# An antibody Fv against a Vibrionaceae porin

How can an antibody cover exposed hydrophobic side chains while satisfying the charges right beside them? This site on a Vibrionaceae porin poses that problem: a helix mixes leucines with arginine, lysine and aspartate, and is flanked by loops and a tryptophan-bearing strand. All structures and binding effects here are predictions, not measurements, and may be mistaken.

Target, possibly a single domain of the porin: MRIEFNIFKSNTQWGVTTHQMNSDILLRNVLTKGKVSDLNLQFSYDEHTSKGTIANSSNQIIGDFLVSF

Starting Fv: VH: QVQLVQSGAEVKKPGASVKVSCKGSGYGSGIVFIHWVRQAPGQRLEWIGEILPAKSSTYYNQKFKGRVTLTVDISASTAYMELSSLRSEDTAVYYCARSDLSDIGLLVFDVWGQGTLVTVSS VL: DVVMTQSPLSLPVTPGEPASISCRSSQSLRYGNVKEELNWYLQKPGQSPQLLIYGVSNRASGVPDRFSGSGSGTDFTLKISRVEAEDVGVYYCMQASVDPITFGQGTKVEIK

Modelled complex:
Amino acid sequence: MRIEFNIFKSNTQWGVTTHQMNSDILLRNVLTKGKVSDLNLQFSYDEHTSKGTIANSSNQIIGDFLVSF
Amino acid sequence: QVQLVQSGAEVKKPGASVKVSCKGSGYGSGIVFIHWVRQAPGQRLEWIGEILPAKSSTYYNQKFKGRVTLTVDISASTAYMELSSLRSEDTAVYYCARSDLSDIGLLVFDVWGQGTLVTVSS
Amino acid sequence: DVVMTQSPLSLPVTPGEPASISCRSSQSLRYGNVKEELNWYLQKPGQSPQLLIYGVSNRASGVPDRFSGSGSGTDFTLKISRVEAEDVGVYYCMQASVDPITFGQGTKVEIK
């Protein structure tokens, strides 16, 4: 599967090809590629739209991601 | 002065497991990853996987998935790599290495342990 | 996996002369608007690897300015403007742009 990330404030965009999606893979990508220094990120995913959101520890939406198969 | 100190050399039989330690500092603070890399005689450096100690979050090279387990003891500032079902081709020097994203901001191995020779022979 | 190919694999040099090492990736290391994560390490005889260059062209702390990196996409180069005796060892490129992290074969630099 492919996951495409977007961090709004920094306008940073990238993608990854992975065998599975879990919170560890999402966190790794946002910390290493998204240059976000918040260890307590929250991830939401909607199976129907294949879209997800990224929230910081203050519950602000800081980015999104899109899964494609 | 940041250093990574690994446990001593090991000799194992096929089918056994090995657990290598990597003592450092600051594992629970900031965005610090501990990586494991090996080099078999005459072979490339090969990335095994990583752990983010602050979250105990792991990511493995698929080549080793199912045989490797990465753990950390934050209070002891020590990371561990356990490799099971050992074969002769697992004979290598195993390194731990650090990436501190607050320092360089990129996923680079800026500090390496001294290496641990693991020999697998019958 | 991304295959990293170094050239040459063995590089005998005369002190004071320049040296150049090529590293090529089997696919582009550029993703979206995120910069290539291509790094160079030196493993001196009997030592662990040490970071020389990160992010294609940035020298690590304490690395002399005779070392420089360049490149983009699939083609990357490490240059040593004037080789010194202390520069002997095996040079590795590493990519962290595409999982899993992969290394080149190494280039052994030695004094002839």

H: and L: mark the antibody's heavy and light chains, and target residues have no prefix. Numbering is sequential along each chain. Each design is built on and compared with the reference, the best design so far, which is initially the starting Fv.

## H:I31L and H:Y59V

What follows from leucine in CDR-H1 and valine in CDR-H2? Predicted binding is essentially unchanged, and neither mutation is kept. H:I31 lies against L31, S37 and L39, while leucine reaches only L31 and S37. Valine retains the tyrosine's contact with R28 but loses I25, and H:L52 leaves L39. Some of this packing appears dispensable.

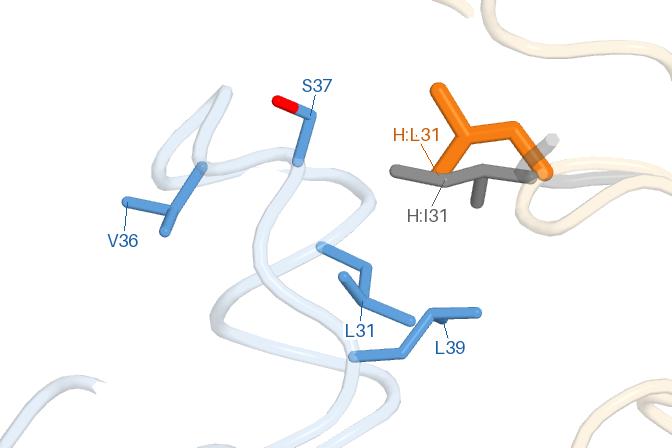
H:I31L beside L31, V36, S37 and L39, with the old side chain gray, the new one orange and target residues blue. In every panel, a dashed line is a polar contact in that particular model; the text counts only contacts that most of the models share.

## H:K55H and L:A96S

Do histidine in CDR-H2 and serine in CDR-L3 make a difference? The predicted effect is about neutral, so the reference stays. H:K55 touches L39 and hydrogen-bonds to N40, whereas histidine rests on L27. The bond from H:S57 to D24 also goes. L:S96 bonds to K33 as alanine does, through the backbone, which both residues can offer.

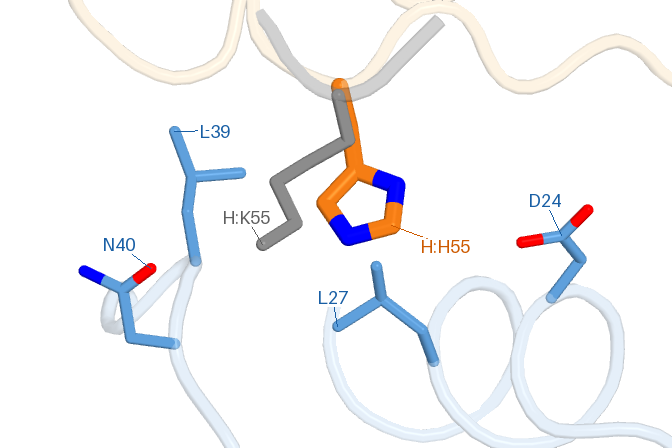
H:K55H with D24, L27, L39 and N40.

## H:E50I and H:L101F

How does the Fv fare with isoleucine in CDR-H2 and phenylalanine in CDR-H3? Predicted binding is greatly reduced, and both are dropped. In the reference, H:E50 forms a salt bridge with R28 and H:L101 sits against T32. The variant cannot be placed reliably, so its contacts are unknown. Depriving R28 of a countercharge is a plausible cause, but so is crowding near T32.

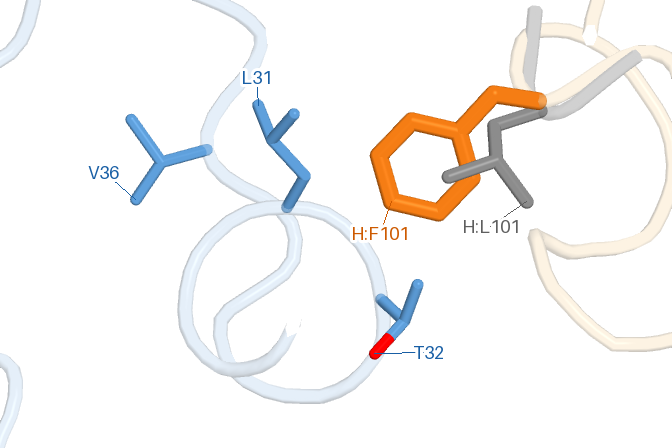
H:L101F overlaid on the reference pose, near L31, T32 and V36.

## H:F33W and H:S57F

What about larger, aromatic side chains in CDR-H1 and CDR-H2? They leave predicted binding roughly unchanged and are not retained. Tryptophan adds L31 to the phenylalanine's contact with T32. H:F57 trades serine's hydrogen bond to D24 for packing against D24, L27 and R28. Meanwhile H:I31 loses L31 and S37, and H:L52 loses L39, so gains and losses may cancel.

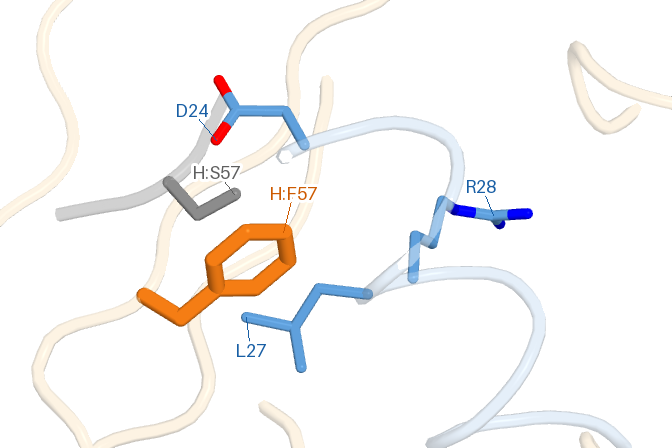
H:S57F with D24, L27 and R28.

## H:I31L and L:N33S

What if the CDR-H1 leucine comes with serine in CDR-L1? The predicted effect is close to neutral, and the reference stands. This time leucine keeps all of isoleucine's partners, although H:F33 loses T32 and H:L52 loses L39. Serine gives up asparagine's hydrogen bond to the N11 backbone but preserves those to Q13, which may suffice to hold the loop against the strand.

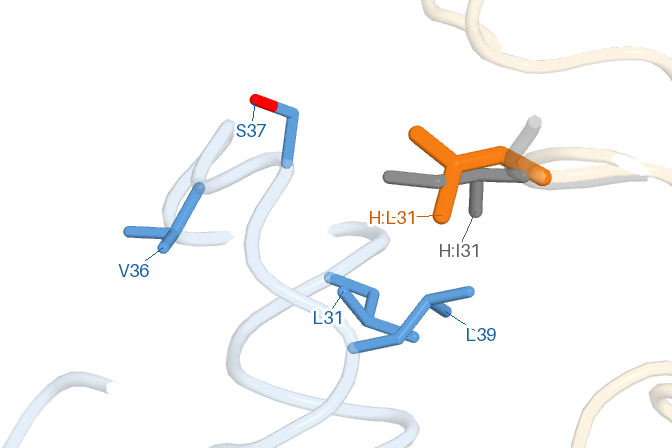
H:I31L among L31, V36, S37 and L39.

## H:E50Y and H:G105A

What do tyrosine in CDR-H2 and alanine in CDR-H3 bring? Their predicted effect is negative, so neither carries forward. Tyrosine touches and hydrogen-bonds to R28 but cannot reproduce glutamate's salt bridge. Alanine packs against K35, which glycine only grazes. The bonds from H:K55 to N40 and L:A96 to K33 disappear. The missing charge is a likely cause, though the mutations are not tested separately.

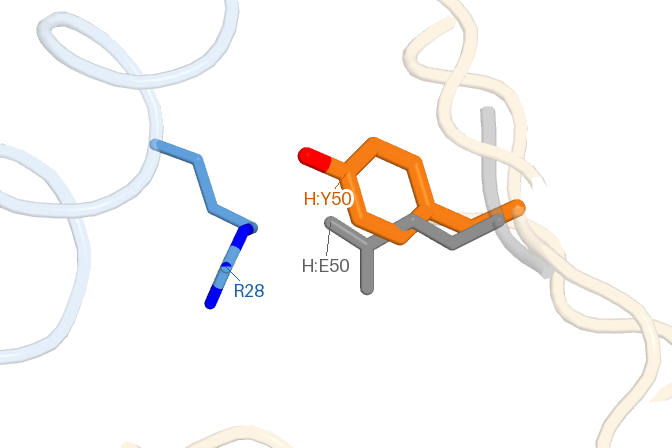
H:E50Y beside R28.

## H:I31V and L:D99E

Does it matter if a CDR-H1 side chain shrinks and a CDR-L3 acid lengthens? Predicted binding is about unchanged, and the reference remains. Valine meets L31, S37 and L39 just as isoleucine does. Glutamate preserves aspartate's salt bridge and also lies along R28, suggesting that charge matters more here than length.

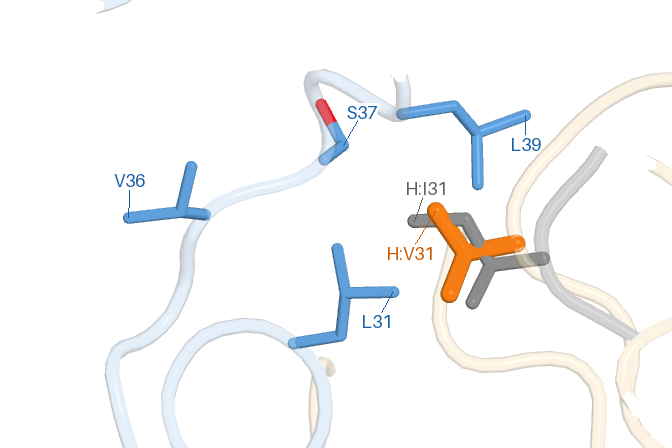
H:I31V with L31, V36, S37 and L39.

## H:I31V and L:A60F

And if that valine is paired with phenylalanine in CDR-L2? The predicted effect is again roughly neutral, and neither is adopted. Valine keeps the same partners, while H:Y59 slips off I25. Neither L:A60 nor L:F60 makes lasting contact with the target, which probably explains why the extra bulk is tolerated.

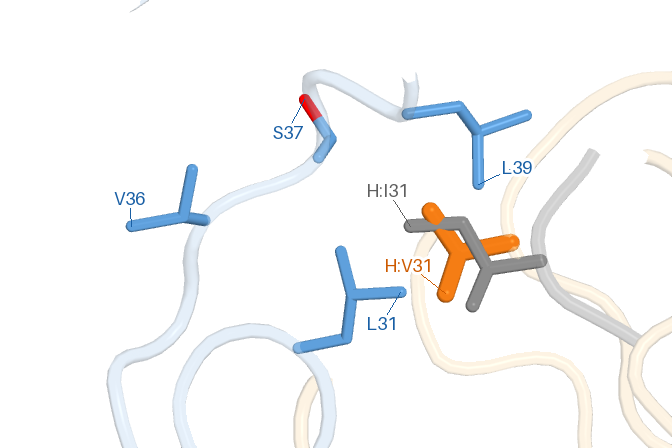
H:I31V near L31, V36, S37 and L39.

## H:S57W and L:N33T

How do tryptophan in CDR-H2 and threonine in CDR-L1 perform? Predicted binding is reduced, and both are set aside. Tryptophan keeps a hydrogen bond to D24 and adds packing against D24 and R28, but H:K55 loses its bond to N40. Threonine holds Q13 and loses N11. Since L:N33S loses N11 without evident cost, tryptophan's bulk or threonine's branching may be responsible.

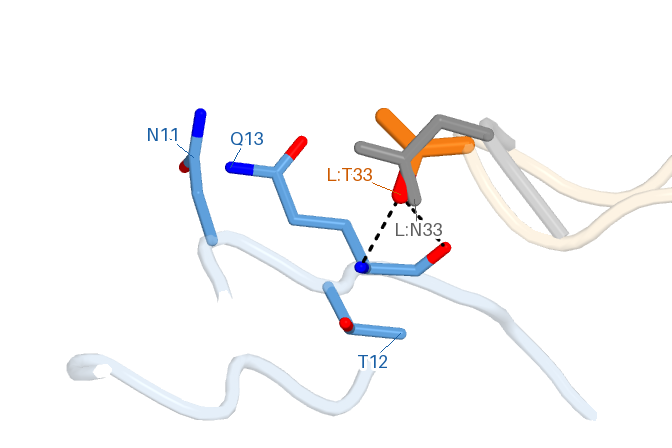
L:N33T alongside N11, T12 and Q13.

## H:G105S and L:V34G

What happens when CDR-H3 loses a glycine and CDR-L1 gains one? Predicted binding is improved, and this design becomes the reference. The mutated residues explain little: serine brushes T32 instead of K35, and glycine gives up valine's packing against W14, merely grazing Q13. Elsewhere, L:Y31 now lies against K33 and the L:S97 backbone hydrogen-bonds to it, so the loops may settle more favorably.

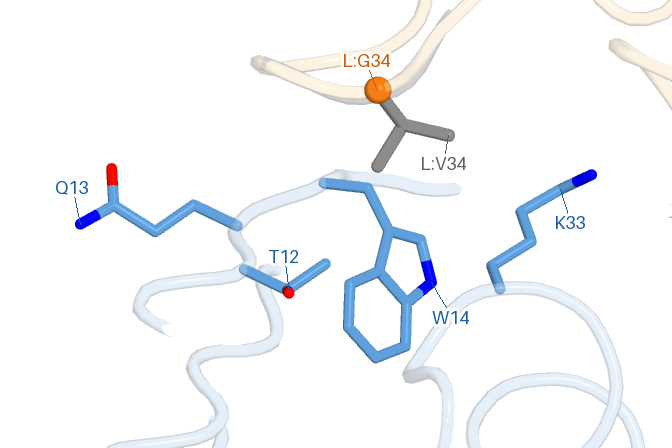
L:V34G with T12, Q13, W14 and K33.

## H:E50V and L:G32L

What comes of valine in CDR-H2 and leucine in CDR-L1? The predicted effect is strongly negative, and the reference is kept. No dependable pose emerges for the variant. Valine cannot form the salt bridge of H:E50 with R28, and leucine adds bulk where glycine skims Q13 and W14. Either could be costly.

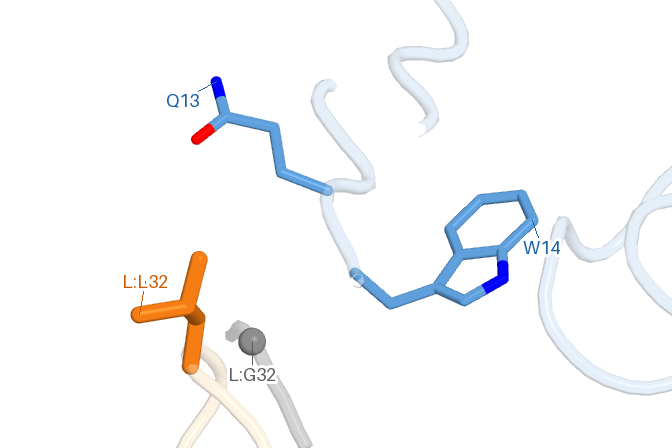
L:G32L overlaid on the reference pose, beside Q13 and W14.

## H:S29E and L:D99E

Do glutamates in CDR-H1 and CDR-L3 shift the balance? Predicted binding stays virtually unchanged, so neither is kept. H:E29, like the serine it replaces, has no stable partner on the target. L:E99 again maintains the salt bridge and adds packing against R28, so either acid seems to serve.

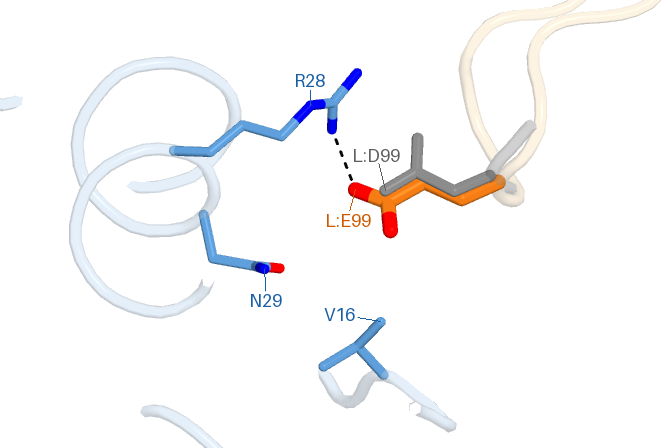
L:D99E with V16, R28 and N29.

## H:F33V and L:D99T

What about valine in CDR-H1 with threonine in CDR-L3? Predicted binding is sharply reduced, and the pair is discarded. Valine loses the ring's contact with T32, while threonine offers R28 a hydrogen bond in place of a salt bridge. A neutral partner probably suits arginine less well, but the lost aromatic packing may share the blame.

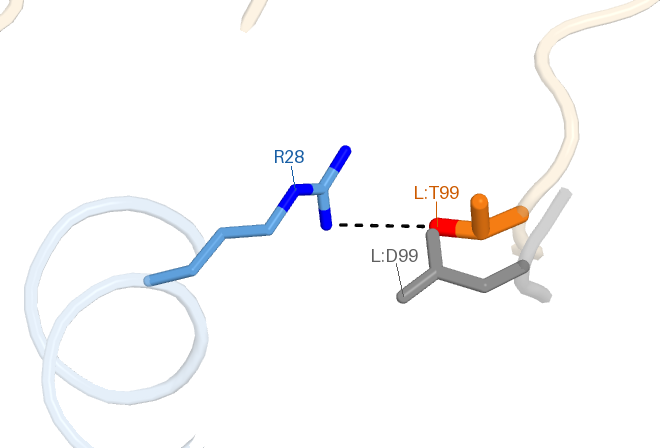
L:D99T beside R28.

## H:S105H and L:Y31N

How does the interface respond to histidine in CDR-H3 and asparagine in CDR-L1? The predicted effect is positive, making this the new reference. Histidine packs against K35, whereas serine only brushes T32. Asparagine keeps tyrosine's contact with W14 and exchanges K33 packing for a hydrogen bond to the G15 backbone. L:S97 loses its bond to K33. Histidine's longer reach, the amide's fit to the strand, or both may account for the gain.

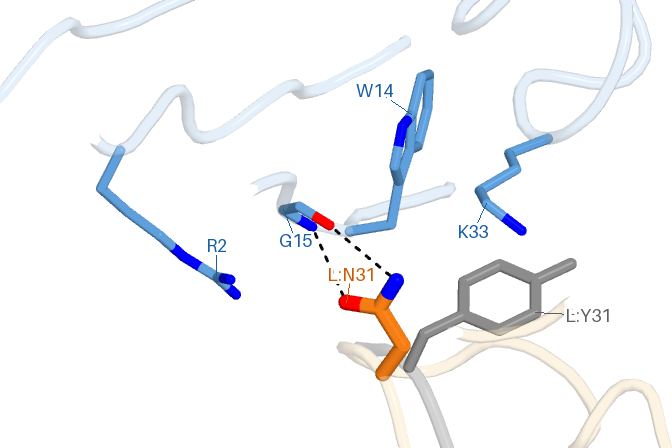
L:Y31N with R2, W14, G15 and K33.

## H:L107Y and L:S97D

What results from tyrosine in CDR-H3 and aspartate in CDR-L3? Predicted binding is reduced, so the reference holds. Tyrosine sits against T32 as leucine does, and aspartate, like serine, scarcely reaches K33, forming no salt bridge. The cost may be indirect: despite some new CDR-H2 packing, H:H105 loses K35, H:F33 loses L31 and H:K55 loses its bond to N40.

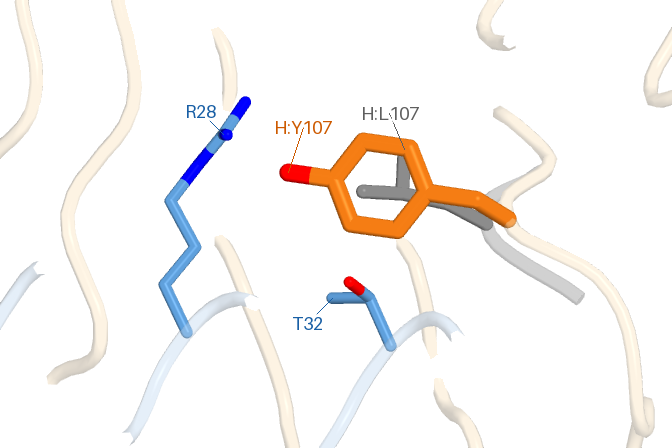
H:L107Y near R28 and T32.

## L:G32L and L:S97G

What if CDR-L1 gives up a glycine and CDR-L3 acquires one? The predicted effect is large and negative, and neither is retained. L:G97 remains marginal to K33, while leucine loses glycine's faint contact with Q13 and W14. Its neighbors let go too: L:N31 leaves W14 and G15, and L:N33 loses its backbone pairing with Q13. Both designs containing L:G32L fare very poorly, suggesting that glycine lets this loop lie along the strand, although neither isolates it.

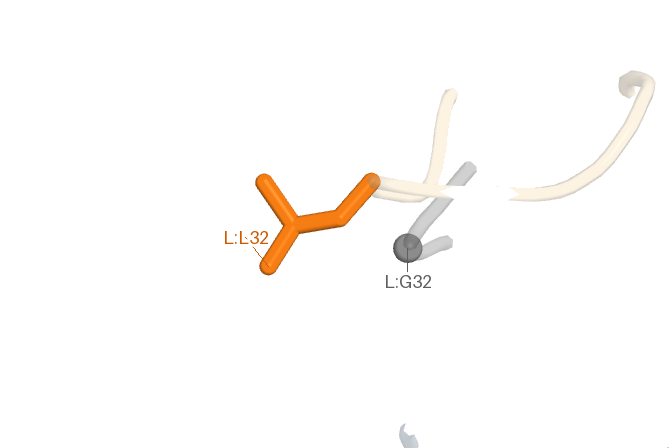
L:G32L with the old binder overlaid on the new pose, and no target residue near enough to draw.

## H:S57N and H:T58R

Do adjacent polar substitutions in CDR-H2 matter? Predicted binding is nearly unchanged, and the reference continues. Asparagine keeps serine's hydrogen bond to D24 and adds packing against D24 and L27. Arginine, like threonine, hardly meets D24, so the opposite charges yield no salt bridge.

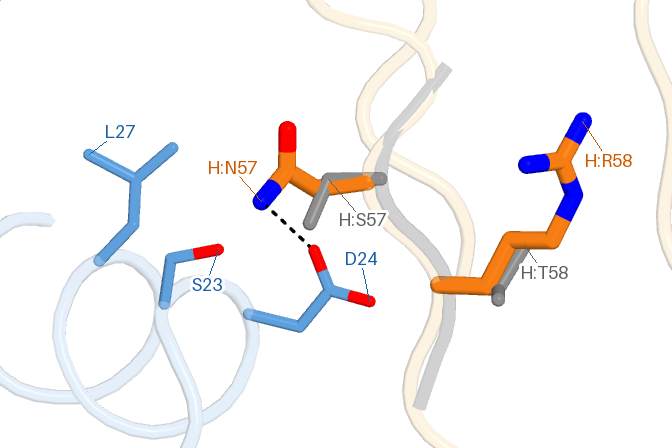
H:S57N and H:T58R with S23, D24 and L27.

## L:G34V and L:V98H

What happens when valine returns to CDR-L1 and histidine enters CDR-L3? Predicted binding is improved, and both carry forward. Valine regains W14, where glycine only grazes Q13. L:H98, like its predecessor, has no persistent target contact. However, L:D99 now touches V16, H:K55 reaches L39 and the H:T58 backbone bonds to D24, while H:F33 loses L31. Because L:V34G also appears in an improved design, valine cannot simply take the credit, and histidine may act indirectly.

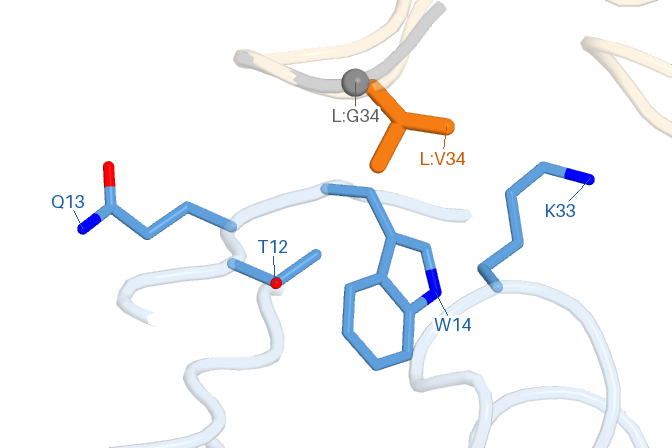
L:G34V with T12, Q13, W14 and K33.

## H:G105H, L:Y31N and L:V98H together

These net mutations define the best design overall. Its predicted binding is greatly improved over the start, and its interface is modelled with confidence.

Final Fv: VH: QVQLVQSGAEVKKPGASVKVSCKGSGYGSGIVFIHWVRQAPGQRLEWIGEILPAKSSTYYNQKFKGRVTLTVDISASTAYMELSSLRSEDTAVYYCARSDLSDIHLLVFDVWGQGTLVTVSS VL: DVVMTQSPLSLPVTPGEPASISCRSSQSLRNGNVKEELNWYLQKPGQSPQLLIYGVSNRASGVPDRFSGSGSGTDFTLKISRVEAEDVGVYYCMQASHDPITFGQGTKVEIK

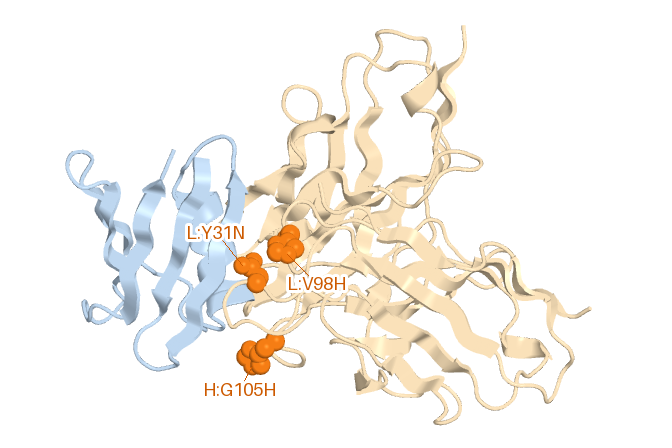
The final complex, with the target pale blue, the binder pale orange and side chains that differ from the start as orange spheres.

## What this target wants

Because the mutations come in pairs, single-position preferences are inferences. The predictions most consistently favor acids around R28: glutamate at H:50 and aspartate or glutamate at L:99. L:E37 supplies a countercharge for K33, though it is never varied.

Along the strand, they favor glycine at L:32 between compact polar residues that hydrogen-bond to the target backbone: asparagine at L:31 and asparagine or serine at L:33. Around the helix, H:F33, H:L101 and H:L107 cover T32, and H:31 accepts isoleucine, leucine or valine. Histidines at H:105, against K35, and at L:98 both accompany gains.

The predictions argue against neutralizing either acid beside R28 or putting leucine at L:32, and suggest caution over shrinking H:F33 or enlarging H:L107. Extra packing at H:57 brings no evident benefit, and neither does a charge that never pairs with its opposite.